Mutational analysis of a minibinder against a Paenibacillus helix-turn-helix protein

The target was a helix-turn-helix domain-containing protein from Paenibacillus, possibly represented here by a single domain.

Target sequence: MYLCNVAIRHCLSPAILNKGGVHLPQSASNRILFGELINQRRNELDLKLKHIAKFCGVSTNFISLVERGLKSPRDEVISKLAEILELDENSLFEMLDKIPPSINSVINEHDGFRELLGELSKKVKDEKLRNQLYVEVYDVYVDFLKRNNLE

Starting binder: MSELEKEYAELHEKFMKVTSEIIKGYLKKLSPLERQKEFRRKKRIFKKYLNEMDAVAQKILAAQ

Here is the predicted structure of the unmutated complex.
Amino acid sequence: MYLCNVAIRHCLSPAILNKGGVHLPQSASNRILFGELINQRRNELDLKLKHIAKFCGVSTNFISLVERGLKSPRDEVISKLAEILELDENSLFEMLDKIPPSINSVINEHDGFRELLGELSKKVKDEKLRNQLYVEVYDVYVDFLKRNNLE
Amino acid sequence: MSELEKEYAELHEKFMKVTSEIIKGYLKKLSPLERQKEFRRKKRIFKKYLNEMDAVAQKILAAQ
């Protein structure tokens, strides 16, 4: 066997050595899952590491490290990866627990949306109620897209 | 193969299976809400196996 996945775990294990009630970082597992997605999609499209690296403006070695879960790419690289691999950009940011730059722009440009989110954070703290509200808002959003031909 | 190495191999197989299921889900054209519902449980299982494999790997290294 190759122990490639074992080697990645040992590189990520510093958090385990700190057993004083510290949880394993969520970012470590997110990087591994993200890297596996990138690797599998690149192979599915029959693209080589150098093709991805050139498109993203980074080294081939950096892409290799990302696919092995050893590095987390910057936002700019995440967006480029989504483009060349034909993946949903927001999903890639979500996998890494990041807010996509386009969402940040909407929040920064629209006082109304920013104020609404602030109100929700203060008044709707229960997880079940937040999920219920999300479902209701999402239904309105889907209908809005249909009415405006924005699918 | 030692008992620890057999335990690691079994965990690794389960880990790769759940990883493949999650990846296949991301390759589907699902809405963000559908993705969130489908992936929450599987990501918890993914993290569970990841932690268990790491623990067994540490025991293997300590035994060498």
């Amino acid at each position: 066997m190759y122990l490639c996945n074992v080697a990645i775990r040992h590189c990520l294990s510093p958090a385990i050595l700190n057993k004083g009630g510290v949880h394993l970082p969520q970012s470590a597992s997110n990087r591994i899952l993200f890297g596996e997605l990138i690797n599998q999609r690149r192979n599915e499209l029959d693209l080589k590491l150098k093709h991805i690296a050139k498109f993203c403006g980074v080294s081939t070695n950096f892409i290799s490290l990302v696919e092995r879960g050893l590095k987390s790419p910057r936002d700019e690289v995440i967006s480029k990866l989504a483009e060349i691999l034909e993946l949903d950009e927001n999903s890639l940011f979500e996998m890494l627990d990041k807010i996509p730059p386009s969402i940040n722009s909407v929040i920064n440009e629209h006082d109304g949306f920013r104020e609404l989110l602030g109100e929700l954070s203060k008044k709707v703290k229960d997880e079940k109620l937040r999920n219920q509200l999300y479902v209701e808002v999402y239904d309105v959003y889907v209908d809005f897209l249909k009415r405006n031909n924005l699918e | 193969m030692s008992e620890l190495e057999k335990e690691y191999a079994e965990l690794h197989e389960k880990f790769m299976k759940v990883t493949s299921e999650i990846i296949k889900g991301y390759l589907k054209k699902l809405s963000p809400l559908e993705r969130q519902k489908e992936f929450r449980r599987k990501k918890r299982i993914f993290k569970k196996y990841l932690n268990e494999m790491d623990a067994v790997a540490q025991k293997i290294l300590a035994a060498q």

All structures and binding outcomes below were predicted computationally, and none was measured.

The first round introduced L27->M/R35->E, which scored below the starting design. On the binder's first helix, M27 rested against target R41, while on the second, E35 lost the arginine's hydrogen bond to target S91. Nearby target E94 may have made a negative charge unwelcome. The starting design remained the baseline.

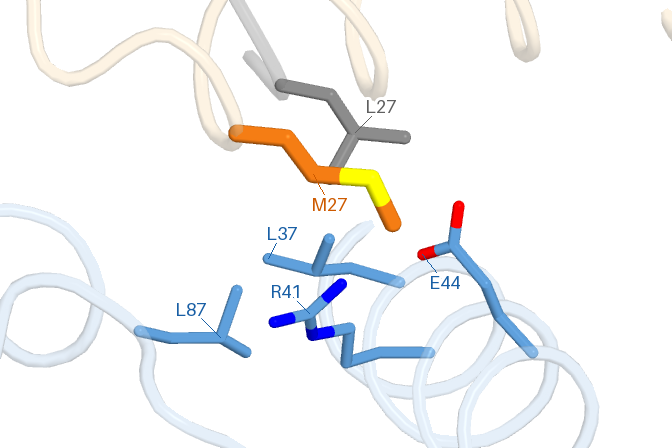
L27->M is shown with target L37, R41, E44 and L87, with the old side chain in gray, the new one in orange and the target's residues in blue. The close-ups each come from a single predicted structure, whose polar contacts are dashed; the description keeps to bonds found in a majority of the models.

In round two, L27->A/Q58->N was predicted to destabilize the complex severely. No reliable binding arrangement emerged. Binder L27 had only grazed the target around L37 and Q58 had lacked a lasting partner, so the contacts do not explain the size of the loss.

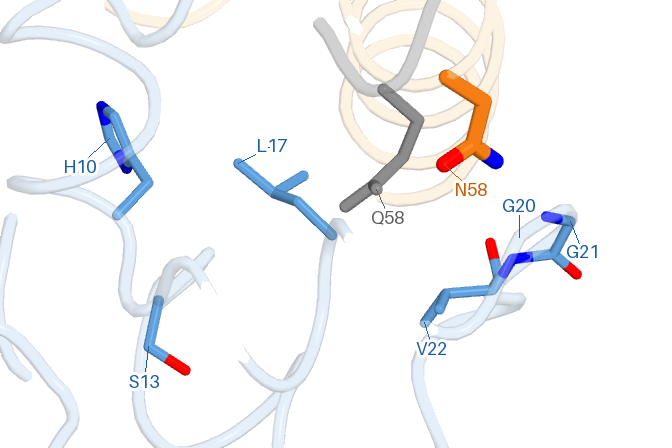
Q58->N is shown with target H10, S13, L17 and V22.

Round three tested F15->Y/K43->G, which the calculation disfavored. The binder's placement became uncertain. Its F15 had lightly touched target I32, and K43 had lain against target L33. Glycine removed the latter side chain and may also have loosened the second helix.

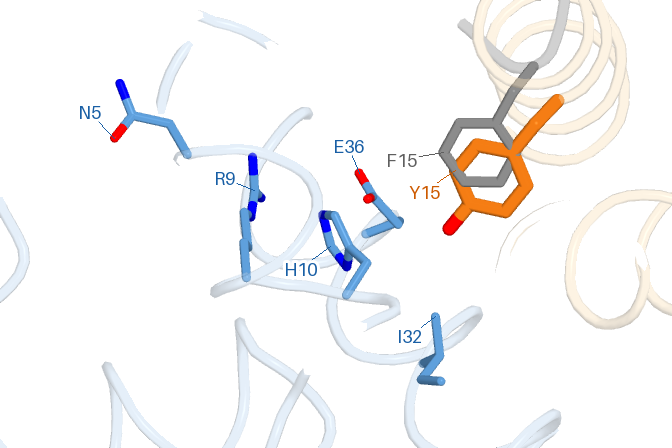
F15->Y is shown with target H10, I32 and E36.

P32->K/L33->A, in round four, scored far below the baseline. These residues began the binder's second helix and had met target Y138 and Y134, respectively. The variant could not be placed reliably, perhaps because a charged residue and a small one offered these rings little nonpolar surface.

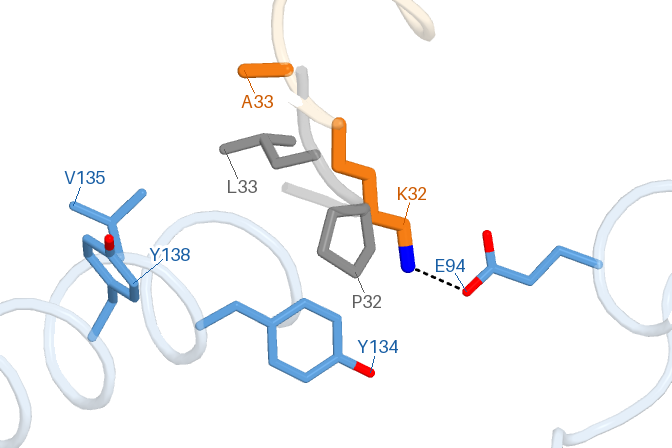
P32->K/L33->A is shown with target Y134, V135 and Y138.

The calculation strongly disfavored Y8->V/A57->L in round five. Binder Y8 had leaned on target V6, whereas A57 had made no persistent contact. Valine shortened the reach of the first helix, but without a dependable model neither mutation could be singled out.

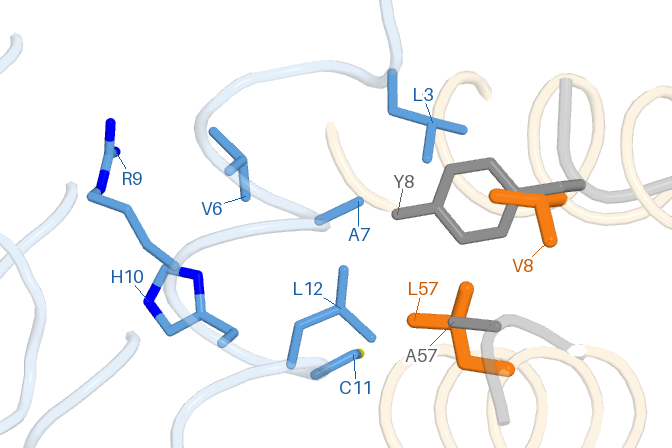
Y8->V/A57->L is shown with target V6, H10, C11 and L12.

Round six brought P32->R/N51->Q and a large predicted destabilization. The binding geometry was unresolved. Binder N51 had only brushed target L24, while P32 had rested on target Y138. Both replacements of this proline were long and positive, suggesting that such residues fit poorly there, although neither was tested alone.

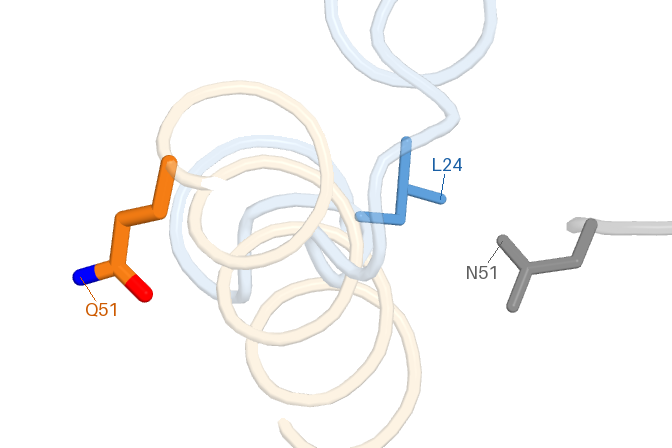
N51->Q is overlaid on the baseline pose beside target L24.

In round seven, R35->Y/F46->Y scored well below the baseline. No trustworthy arrangement was found. The mutations removed the arginine that had bonded to target S91 and added a hydroxyl to the ring lying against target S29, I32 and L33, where space may have been limited.

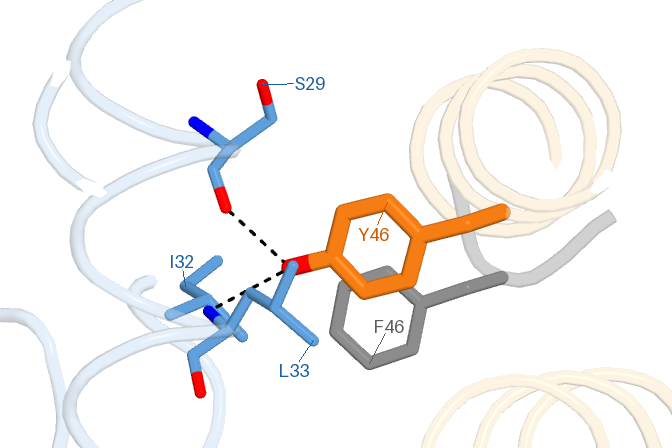
F46->Y is shown with target S29, I32 and L33.

Round eight combined K43->R/F46->H and was predicted to stabilize the complex greatly. The binder shifted, and its R43 kept the lysine's contact with target L33 while hydrogen bonding to target N30 and the M95 backbone. Binder H46 retained all the phenylalanine's partners and added a hydrogen bond to target S29, although binder K47 lost its bond to target Q26. Both new residues apparently supplied polar bonds without sacrificing packing. This variant became the baseline.

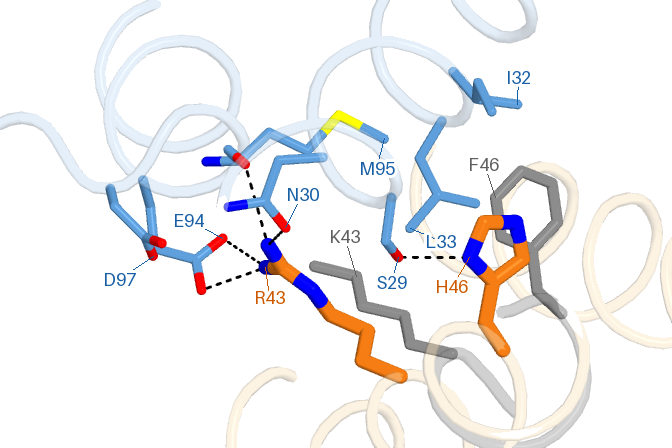
K43->R/F46->H is shown with target S29, N30, L33 and M95.

H12->F/Y26->K, in round nine, was heavily disfavored. The model no longer settled on a clear placement. Binder H12 had lacked a consistent partner, but Y26 had covered target L37, S91 and M95, a largely nonpolar patch that probably suited a ring better than a charged lysine.

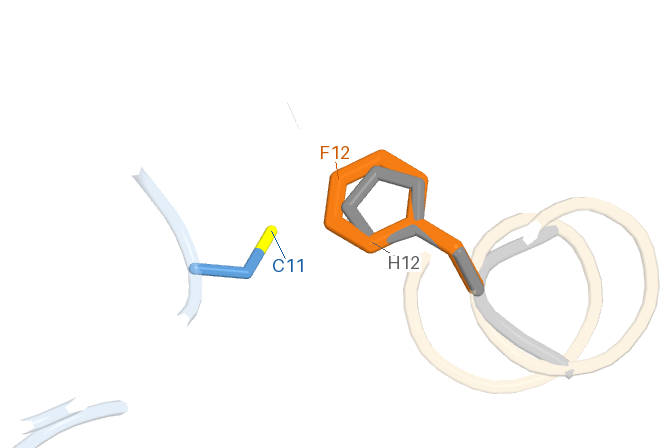
H12->F is overlaid on the baseline pose beside target C11.

In round ten, L27->H/R43->L fell far below the baseline. The binder moved, and its H27 lost the leucine's contact with target L37. Binder L43 only skimmed target L33 and M95, and its side chain could form none of the arginine's hydrogen bonds, a likely part of the cost.

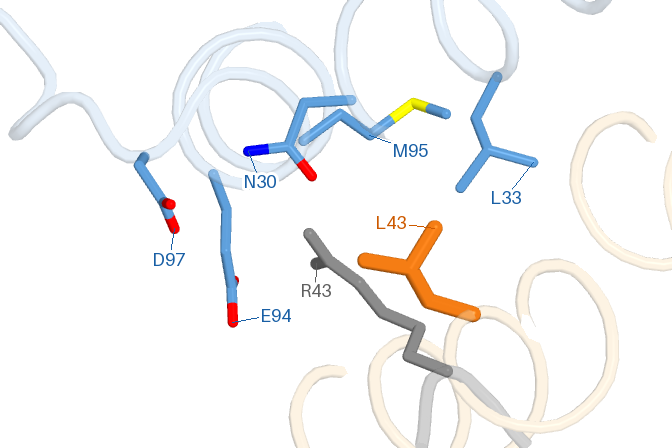
R43->L is shown with target N30, L33, M95 and D97.

Round eleven introduced L33->F/K47->H, which scored above the baseline. Binder F33 met target Y134 and V135, where leucine had met V135 and Y138. The larger change in contacts was at binder position 47: lysine had simply rested on target S29, whereas histidine also lay along P25 and Q26 and hydrogen bonded to the Q26 side chain and the L24 and Q26 backbones. Its compact polar ring seemed well matched to this end of the target helix. Both mutations were carried into the new baseline.

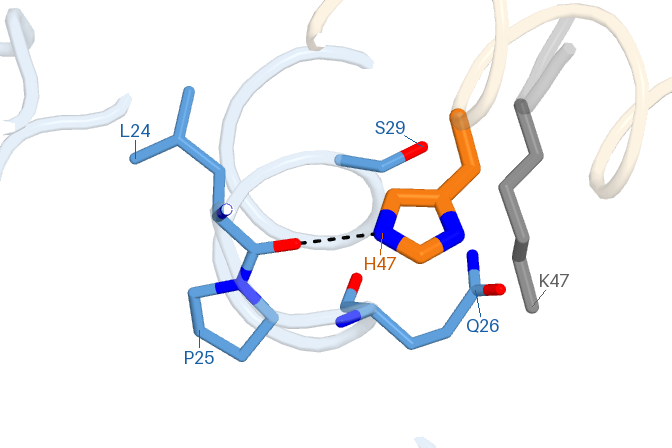
K47->H is shown with target L24, P25, Q26 and S29.

L50->S/A57->V was predicted to destabilize the complex in round twelve. Binder L50 had nestled among target L12, L24, A28, S29 and I32. In the shifted model, serine kept only S29 and bonded to target H10, while binder V57 reached target C11. These gains apparently did not repay the lost hydrophobic packing.

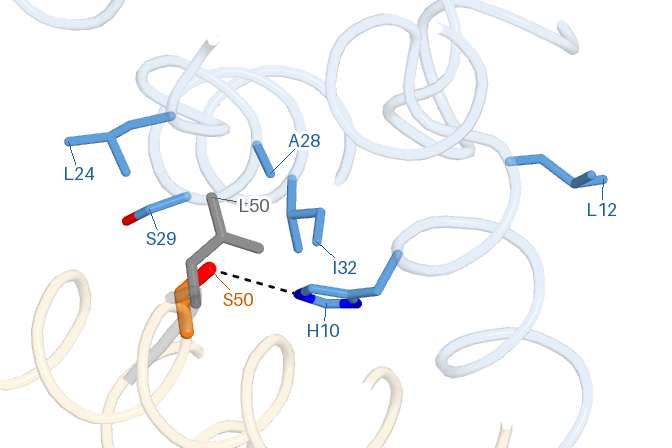
L50->S is shown with target H10, L12, L24, A28, S29 and I32.

In round thirteen, F33->L/D54->A scored about level with the baseline. Binder L33 kept target V135 but not Y134, and A54 lost the aspartate's hydrogen bond to the target N18 backbone. Neither original residue seemed essential, though new bonds from binder R43 and Q58 to the target backbone may have compensated. The baseline was retained.

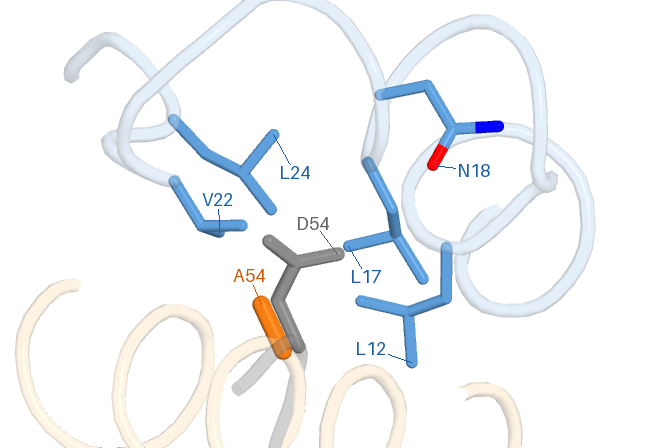
D54->A is shown with target L17, N18 and L24.

The calculation strongly disfavored I23->K/R43->K in round fourteen. Binder K23 traded the isoleucine's contact with target L37 for a salt bridge to target E36 and a hydrogen bond to Q40. Binder K43 preserved the arginine's salt bridge to target D97 but lost its bond to N30. The new polar contacts were evidently insufficient, and positive charge alone may not have reproduced arginine's role.

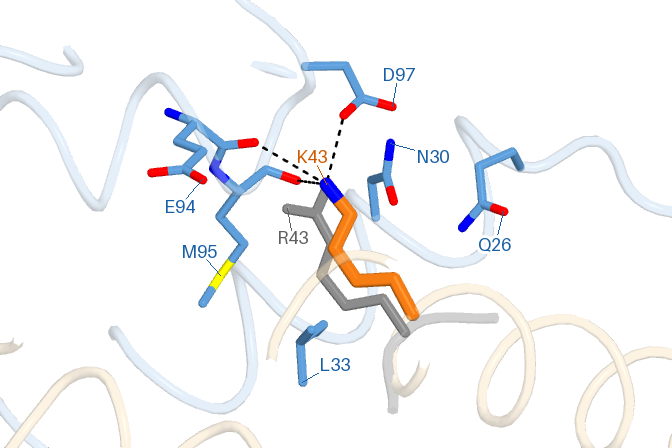
R43->K is shown with target Q26, N30, E94, M95 and D97.

Round fifteen tested H46->M/H47->K, with a large predicted destabilization. Binder M46 still covered target S29, I32 and L33 but lost the hydrogen bond to S29. Binder K47 gave up the histidine's bonds to target L24 and Q26. The binder also shifted, and its R43 parted from target D97, suggesting that the histidines helped align this helix.

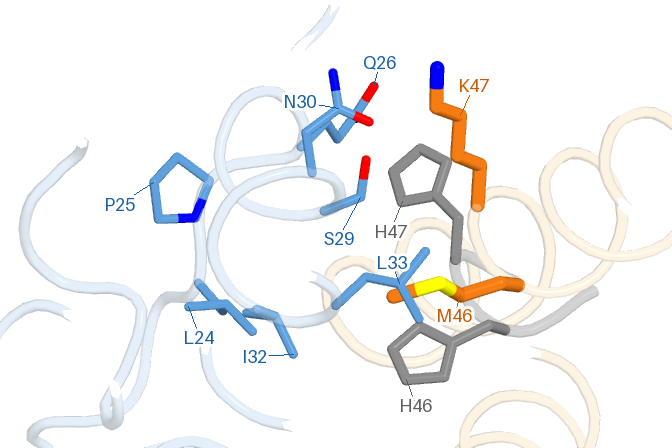
H46->M/H47->K is shown with target L24, Q26, S29, I32 and L33.

F33->Y/R43->M, in round sixteen, scored far below the baseline. Binder Y33 left target Y134 and V135 for N131. Binder M43 lay against target S29, N30 and L33 without the arginine's hydrogen bonds or salt bridge, again suggesting that nonpolar contact was not enough at this position.

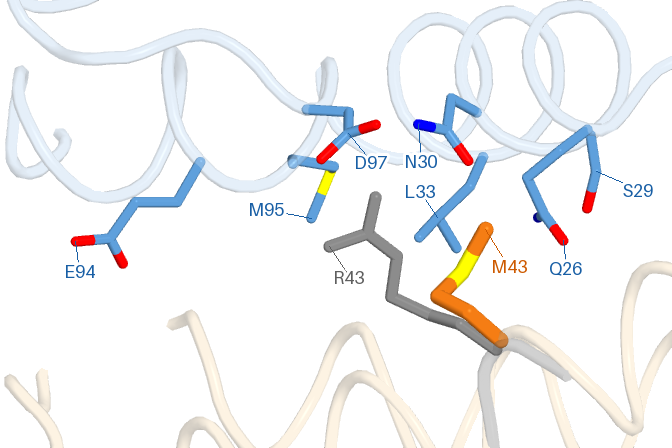
R43->M is shown with target S29, N30, L33, M95 and D97.

In round seventeen, F33->E/H46->M was disfavored. Binder E33 had no lasting partner in place of target Y134 and V135, and M46 kept target I32 and L33 but lost S29. The penalty was smaller than when H46->M accompanied H47->K, which pointed to the importance of binder H47.

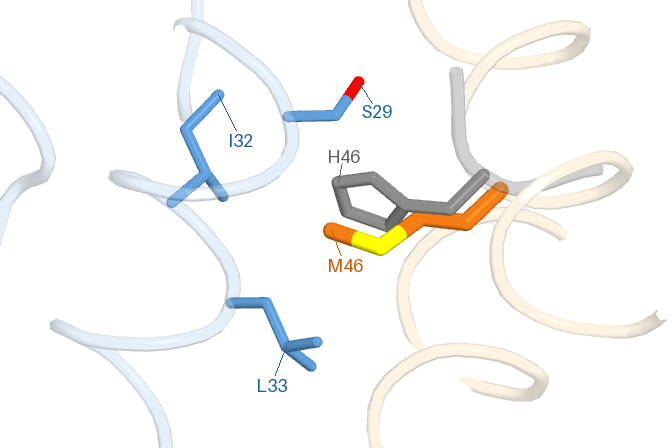
H46->M is shown with target S29, I32 and L33.

Round eighteen paired F15->L/H46->S and scored below the baseline. As the binder repositioned, its L15 exchanged target C11 and I32 for L33. Binder S46 retained only target L33, presumably being too short to both cover the patch and bond to S29 as histidine had.

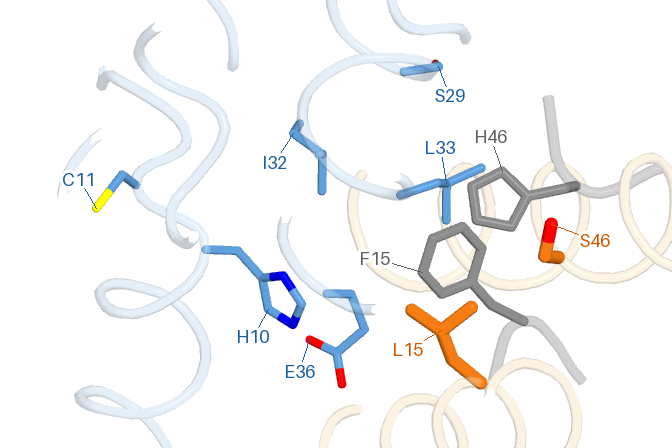
F15->L/H46->S is shown with target C11, S29, I32 and L33.

The best design was therefore that of round eleven, carrying L33->F/K43->R/F46->H/K47->H. It scored far above the starting binder, and its interface was predicted with confidence.

Final binder: MSELEKEYAELHEKFMKVTSEIIKGYLKKLSPFERQKEFRRKRRIHHKYLNEMDAVAQKILAAQ

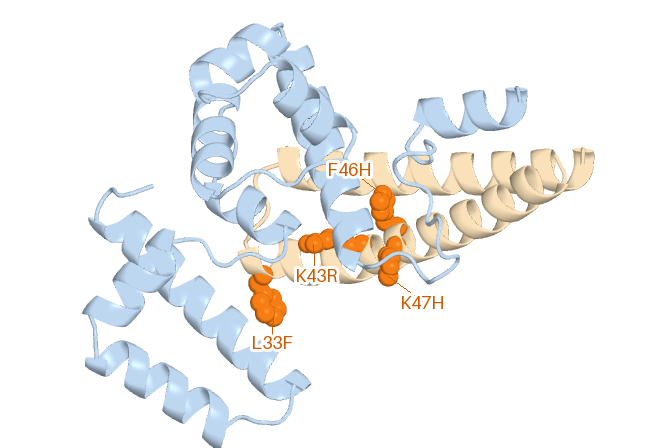
The whole final complex is shown with the target in pale blue, the binder in pale orange and the side chains that differ from the start as orange spheres.

Because mutations came in pairs, individual contributions remained inferences. The predictions favored a polar core to the interface on the binder's second helix: arginine at 43 to reach target N30, M95 and D97, histidine at 46 to bond to target S29 while covering I32 and L33, and histidine at 47 to engage target L24 and Q26. Around it, they favored retaining nonpolar or aromatic binder residues, with L50 against target L12, L24 and I32, with I23, Y26 and L27 around target L37, and with P32 and phenylalanine or leucine at 33 beside target Y134, V135 and Y138. Binder position 54 appeared more tolerant. The calculations argued against placing charges on these nonpolar patches, shrinking the residues that covered them, or giving up the hydrogen bonds made from positions 43, 46 and 47.